# A nanobody against a TNase-like protein

The target is a TNase-like domain-containing protein: MEPFCYRAKVVRVVDGDTIILDIDLGFDVVLRNQSVRLYKVDTPECRTRDLKEKAAGKLAKKVVDGFVEVGDSVVVKTKLDGKGKFGRLLGIIVTTDNHNINEYLVEHNYAVEYYGQSKTEVASKHEENYKRLADRGELEE

The starting nanobody is: DVQLQASGGGSVQAGGSLRLSCVASQNIDIFFTLGWYRQVPGSQRERVALILPVSILYAGSVEGRFTISRDNAKNSIYLQMNNLKPEDSAVYYCRAFRDRHYWGQGTQVTVSS

Computed backbone of the complex, before any changes:
């Protein structure tokens, strides 16, 4: 038995680490339009003046958009956001064909796994990922 | 404005093979995410195979039996289906995504026992 796992419908992909879901709690109760941040995943920012970061961020979003389509069913394992008093829903998202989106993004250099390391270390890893994406020819002009 | 045309479906005995083709009306480059999906009447459409920029993903029920591929020179996506089972019977759809999702019309696959 897996606690805090719910079926959900994809409403919209906001960026590489944020997806809007309608979360089915059972008992005919649906939490609609829930902003879910991918747990332990940090993607580059899509809306920045830094052109390298923007390109990598748009790529991360595009990969997530390729994984799921609006209206698709997924499973979300939810956690509460420990970052502050306002809480944000954190989640691990698994497709119905059993592919973990959180893990895929980190494994393939679209995101940095965040587990509390320094901002300098995170930024360094994002730069390393950028070089790998460029070497693979994945960055759009 | 990308149009996808799927073909290659048909009837086959269990254990047989089929090759599905999907032709795009415009060039499909390396930035497209490509997939094959299937649907049995009364069920939700399910993903069978997906080409992402650096990986190919399969549903567990078809892994080792199906192979998705692309031929950019022919603007085509393929699904080679080997060792077919009656439970593989469905309408198969191709999908392409770059900035929006494009769907082909289905092609029927029927596997008799």

The site centres on a target helix carrying Asp65, Gly66 and Phe67, alongside helical Tyr104 and His108 and a loop holding Asp97 and His99. The nanobody's CDR2 covers Phe67 and Tyr104, while its CDR3 lies over Asp65 and Gly66. Numbering is sequential along each chain, without an antibody scheme.

All structures and outcomes here are computed predictions, plausible but unconfirmed by experiment. Each trial mutates the best design so far, called the template.

## 1. H101V

We begin with H101V in CDR3, which is predicted to impair binding severely. The binder's His101 rests against target Glu69, and with valine the nanobody has no reliable placement. A short, nonpolar side chain is probably a poor partner for that carboxylate. We keep the starting template.

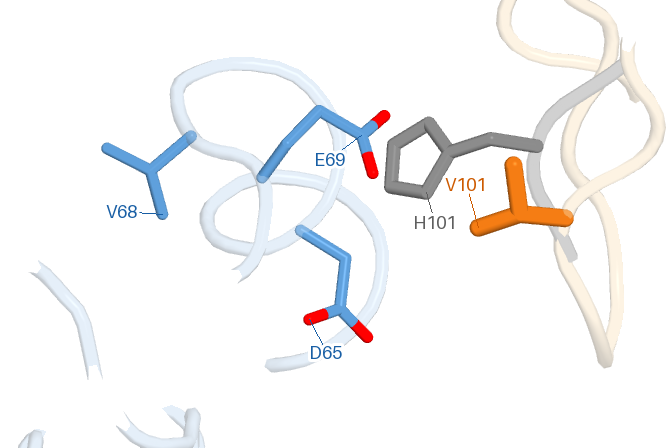
H101V beside target Asp65, Val68 and Glu69, with the old side chain gray, the new one orange and target residues blue. Throughout, dashed lines are the polar contacts of just the one model drawn; a bond that most other predictions lack is treated as absent in the text.

## 2. I28L/V54Y/R98E

With one mutation in each CDR, I28L/V54Y/R98E is also predicted to impair binding greatly. Binder Ile28 has no steady contact, but Val54 touches target His108 and Arg136, and Arg98 forms a salt bridge with target Glu140. Reversing that charge could cause repulsion, though no single mutation can be blamed for the loss of a defined pose.

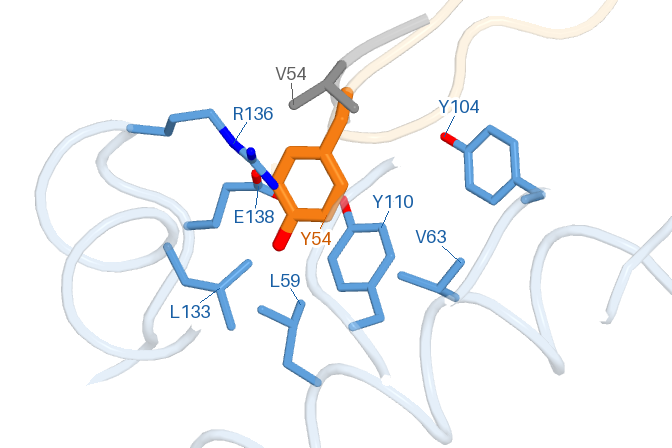
V54Y, overlaid on the template's pose, near target Tyr104, Tyr110 and Arg136.

## 3. F31L/L57Y/A59R

F31L/L57Y/A59R is predicted to impair binding sharply. In the template, CDR1's Phe31 lies against target Glu138 and Glu140. In CDR2, Leu57 meets target Phe67 and His99, and Ala59 grazes target Asp97. The variant finds no settled position, perhaps because larger side chains crowd CDR2.

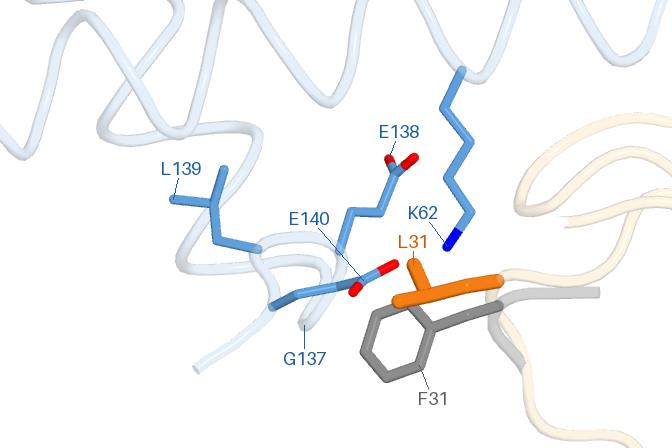
F31L, overlaid on the template's pose, near target Glu138 and Glu140.

## 4. L52M/L57N/Y58L

For L52M/L57N/Y58L, all in CDR2, binding is predicted to be badly impaired. Both original leucines touch target Phe67, Leu52 also reaches target Tyr104, and Tyr58's backbone hydrogen-bonds to target His99. No dependable pose remains, and the mutations' separate effects are unknown.

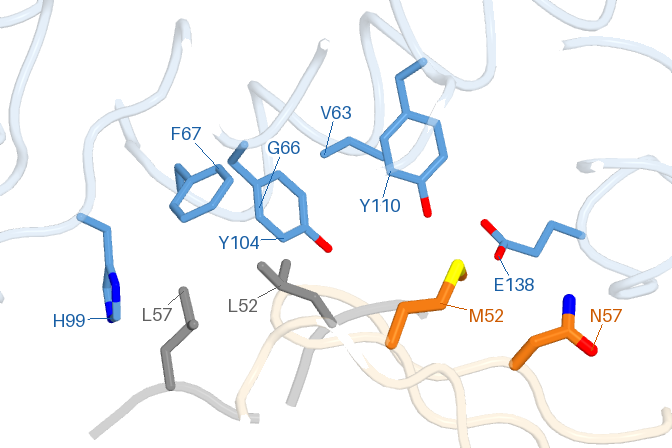
L52M and L57N around target Phe67, His99 and Tyr104.

## 5. F31R/L50F/Y58H

F31R/L50F/Y58H is predicted to leave binding about the same. Binder Arg31 keeps contact with target Glu140 but not Glu138. In CDR2, Phe50 retains target Phe67 and adds His99, while His58 preserves the backbone hydrogen bond. Binder Trp103, however, loses its hydrogen bond to target Glu69. Gains and losses may cancel, and the template stays.

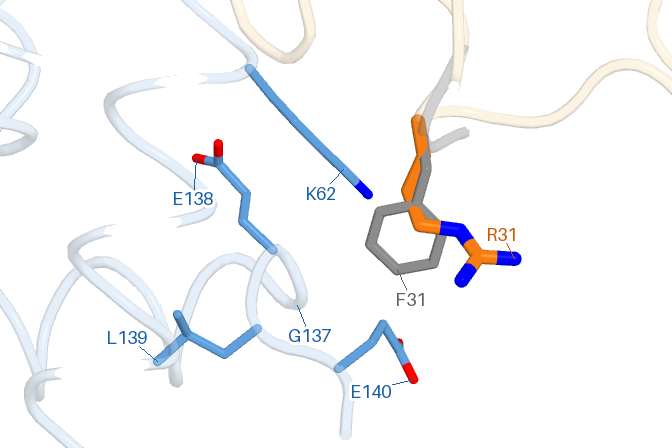
F31R near target Lys62, Glu138 and Glu140.

## 6. L50I

L50I is predicted to impair binding. The binder's Leu50 sits against target Phe67, whereas isoleucine yields no clear pose. The two are equally large and similarly hydrophobic, so branching close to the backbone may be what fits poorly.

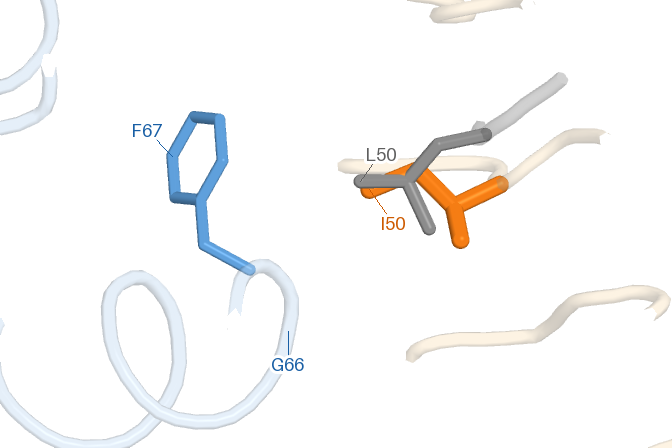
L50I beside target Gly66 and Phe67.

## 7. V54Y

Taken alone, V54Y in CDR2 is predicted to impair binding. Valine touches target His108 and Arg136, but with tyrosine the placement becomes uncertain. The ring or its hydroxyl may be hard to accommodate with the rest of CDR2 unchanged.

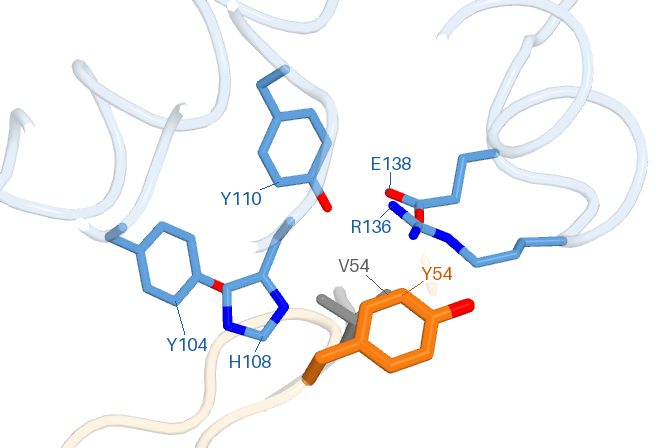
V54Y among target Tyr104, His108, Tyr110 and Arg136.

## 8. I30Y

I30Y in CDR1 is predicted to improve binding greatly. Ile30 only brushes target Gly137, and Tyr30 makes no steady contact, so the benefit seems indirect. Binder Phe31 leaves target Glu138 and Glu140, while Phe32 settles against target Leu59, Val63 and Lys62, whose aliphatic surfaces suit a phenyl ring. Binder Arg98 also eases away from the like charge of Lys62. This becomes the template.

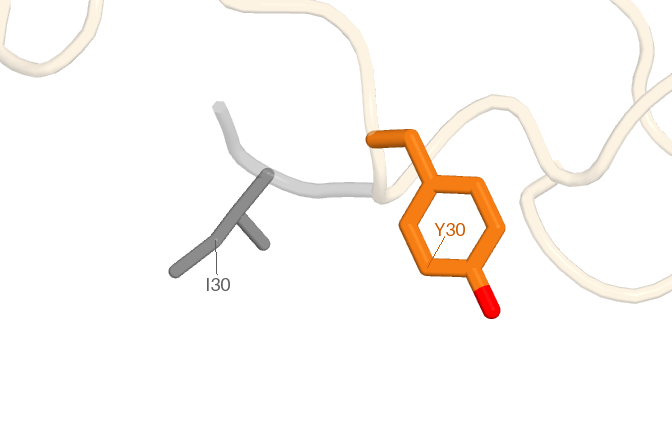
I30Y with the two binders superimposed, and no target residue near enough to draw.

## 9. T33F/V54F/R98E

Binding is predicted to be heavily impaired by T33F/V54F/R98E, and no convincing pose emerges. CDR1's Thr33 lies directly over target Gly66, where a ring may not fit. But Val54's contacts with target His108 and Arg136 are also at stake, as is Arg98's marginal one with target Lys62.

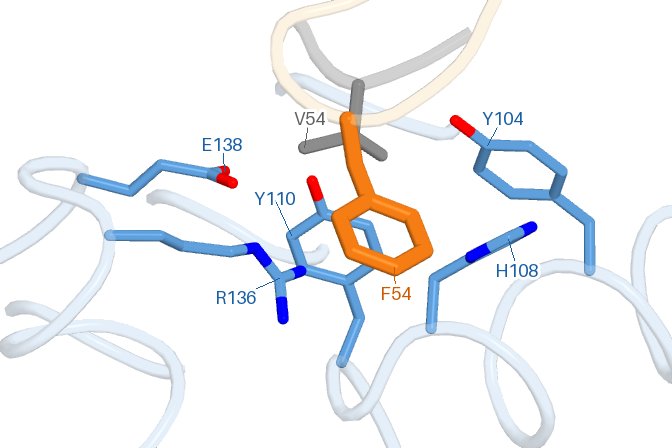
V54F near target Tyr104, His108 and Arg136.

## 10. P53T

P53T in CDR2 is predicted to impair binding. Proline skims target Tyr110 and Glu138, whereas threonine hydrogen-bonds to target Tyr104 and Tyr110, and its neighbours gain bonds too. These added contacts do not explain the result. Proline may help by holding the loop's shape.

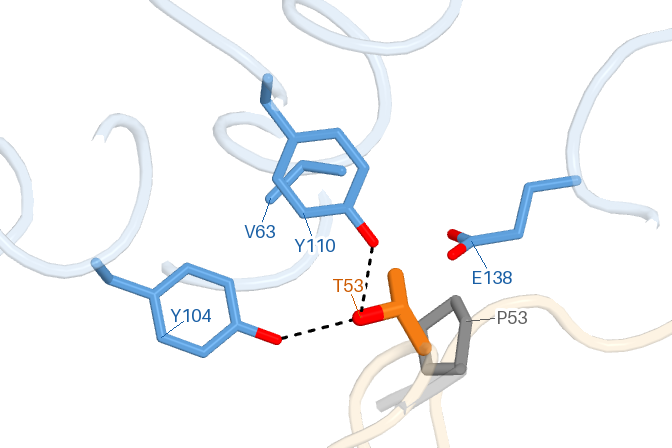
P53T near target Tyr104, Tyr110 and Glu138.

## 11. F32Y

F32Y adds only a hydroxyl to CDR1, yet is predicted to impair binding severely. Tyrosine keeps target Lys62 but loses Leu59 and Val63, suggesting that this patch disfavors a polar tip. Binder Asp99 gains a salt bridge with Lys62, but binder Arg98 also moves near that positive charge.

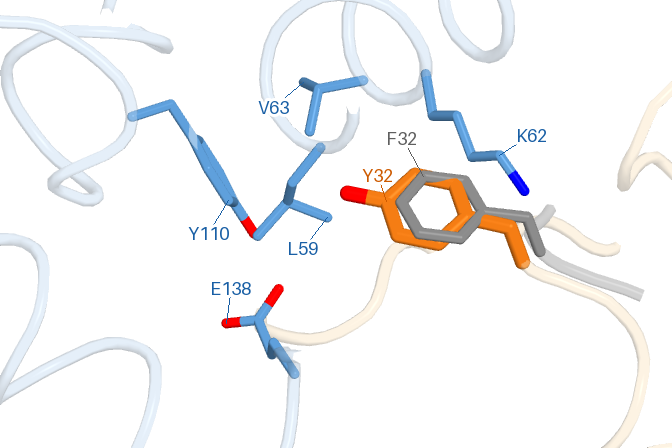
F32Y beside target Leu59, Lys62 and Val63.

## 12. V54R

A large impairment of binding is predicted for V54R. The new arginine gives up valine's contact with target His108 and lies against target Glu138 and Arg136. Repulsion from Arg136 probably contributes, despite a new salt bridge between binder Arg45 and target Glu69.

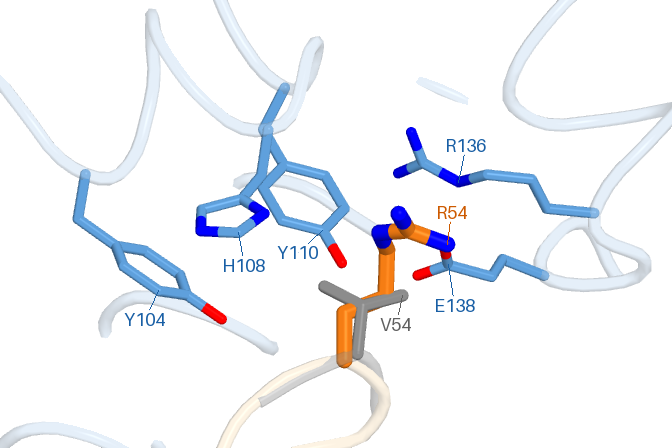
V54R near target His108, Arg136 and Glu138.

## 13. V54F/L57G/R98E

V54F/L57G/R98E is predicted to impair binding greatly, leaving no well-defined pose. It enlarges the side chain facing target His108 and Arg136, removes the one on target Phe67 and His99, and reverses a CDR3 charge. Every variant containing R98E has fared badly, but never with that mutation alone.

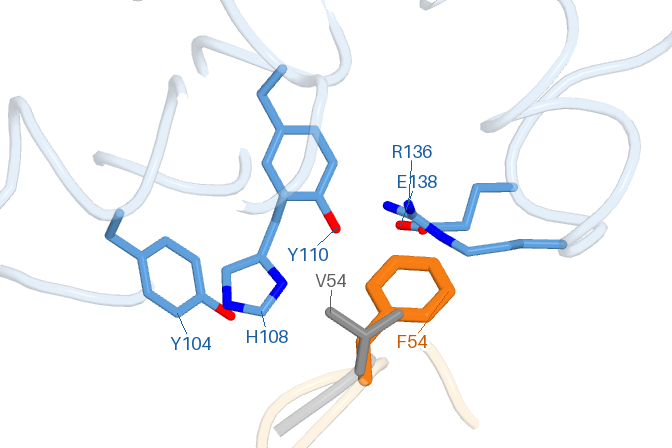
V54F, overlaid on the template's pose, near target Tyr104, His108 and Arg136.

## 14. L52T/V54F/L57G

L52T/V54F/L57G is predicted to improve binding, with a shifted pose. Binder Thr52 keeps leucine's contacts with target Phe67 and Tyr104 and adds a hydrogen bond to Tyr104. Phe54 extends beyond target His108 and Arg136 to Tyr104 and Tyr110, an aromatic setting suited to its ring. Gly57 leaves target Phe67 and only grazes Asp97 and His99. Elsewhere, framework Arg47 gains a salt bridge with target Asp72, while binder Phe32 trades target Leu59 and Lys62 for Tyr104.

Smaller neighbours may let the new ring fit. Relative to trial 13, though, this design both adds Thr52 and retains Arg98, so either could matter. All three mutations join the template.

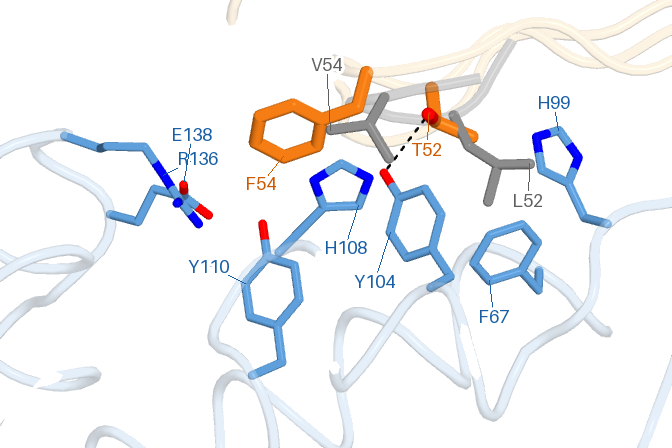
V54F and L52T, with the two binders superimposed, near target Phe67, Tyr104, His108 and Arg136.

## 15. I56A

Trimming CDR2 with I56A is predicted to improve binding. Both side chains just brush target His99, so the effect is probably indirect. Binder Phe32 returns from target Tyr104 to Leu59 and Lys62, although binder His101 and Trp103 lose hydrogen bonds to target Val68 and Glu69, respectively. We carry Ala56 forward.

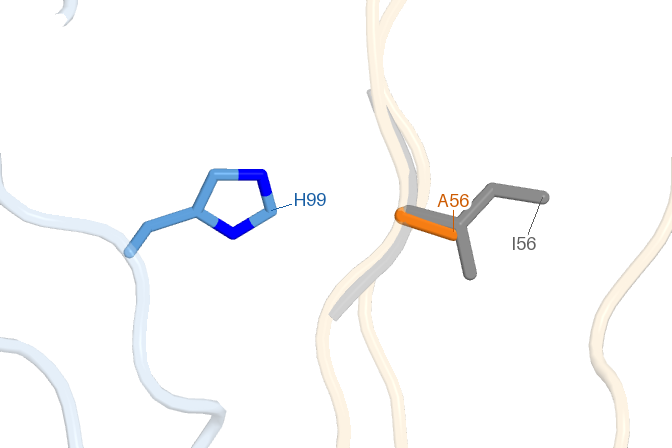
I56A beside target His99.

## 16. F97Y

With F97Y in CDR3, binding is predicted to be essentially unchanged. Either ring lies against target Lys62, Asp65 and Gly66, and the hydroxyl adds no evident interaction. The template keeps phenylalanine.

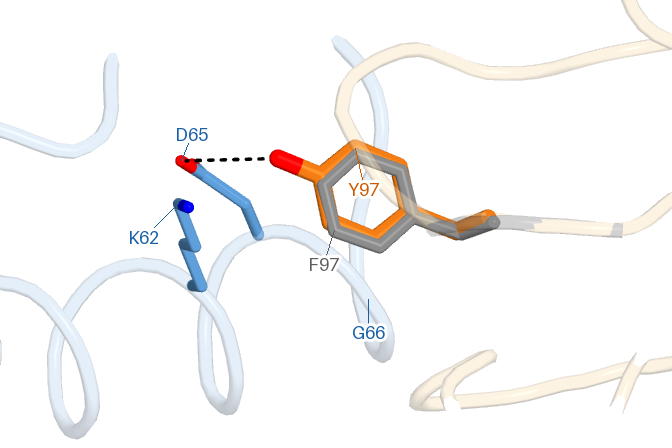
F97Y over target Lys62, Asp65 and Gly66.

## 17. Y58K

Y58K in CDR2 is predicted to impair binding sharply. Tyr58's backbone hydrogen-bonds to target Asp97 and Asn98, whereas Lys58 holds no steady contact. Binder Gln44 and Ser55 also lose their bonds to target Lys9 and His99, respectively. Since histidine was tolerated in trial 5, a ring may help position this backbone.

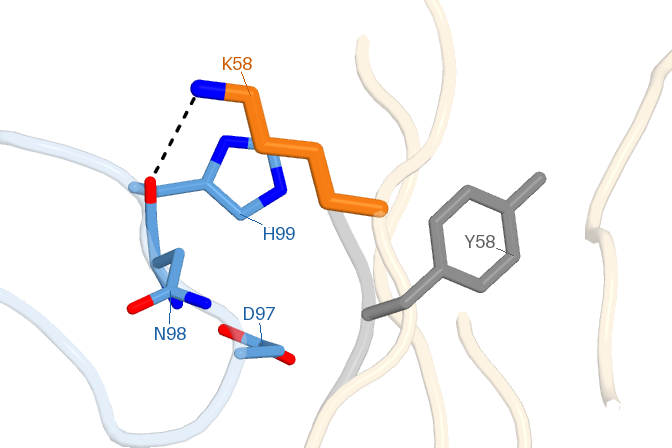
Y58K beside target Asp97, Asn98 and His99.

## 18. F32K/L50P/A59V

F32K/L50P/A59V is predicted to impair binding severely, with no trustworthy pose. Lysine brings a positive charge to the patch around target Lys62, proline replaces the leucine on target Phe67 and Asp97, and valine adds bulk near target Thr96. Any of these could contribute.

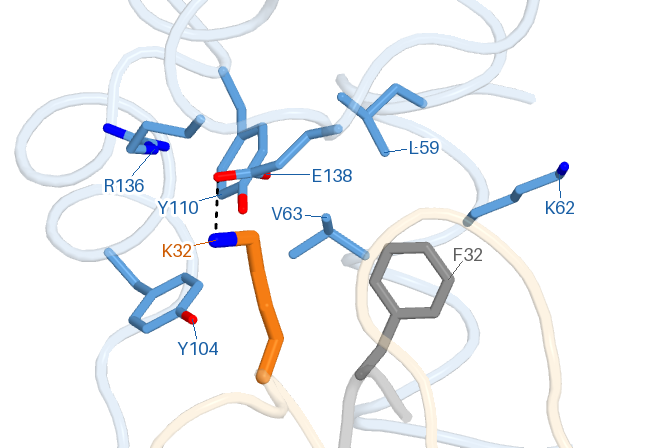
F32K near target Leu59, Lys62 and Val63.

## What this target wants

The best design comes from trial 15. It carries I30Y/L52T/V54F/I56A/L57G and is predicted to bind far better than the start, with a confidently modelled interface.

Its sequence is: DVQLQASGGGSVQAGGSLRLSCVASQNIDYFFTLGWYRQVPGSQRERVALITPFSAGYAGSVEGRFTISRDNAKNSIYLQMNNLKPEDSAVYYCRAFRDRHYWGQGTQVTVSS

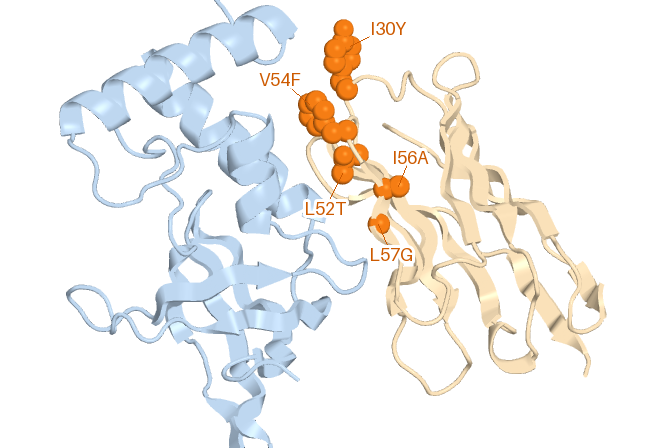
The final complex, with the target pale blue, the binder pale orange and mutated side chains as orange spheres.

The predictions favor phenylalanine at binder position 32, against target Leu59, Lys62 and Val63, supported indirectly by Tyr30. Over target Gly66 they favor small Thr33 and an aromatic residue at 97, with binder Arg95 hydrogen-bonding to the target backbone. Binder Arg47 pairs with target Asp72 and Asp97, and His101 suits target Glu69.

In CDR2, they favor Leu50 on target Phe67, the combination of Thr52, Phe54 and Gly57 with Phe54 against target Tyr104, His108 and Arg136, and small Ala56. Pro53 and Tyr58 are worth keeping.

They argue against tyrosine at binder position 32, isoleucine at 50, threonine at 53, arginine or a lone tyrosine substitution at 54, lysine at 58 and valine at 101. Glutamate at 98 is suspect, though never isolated.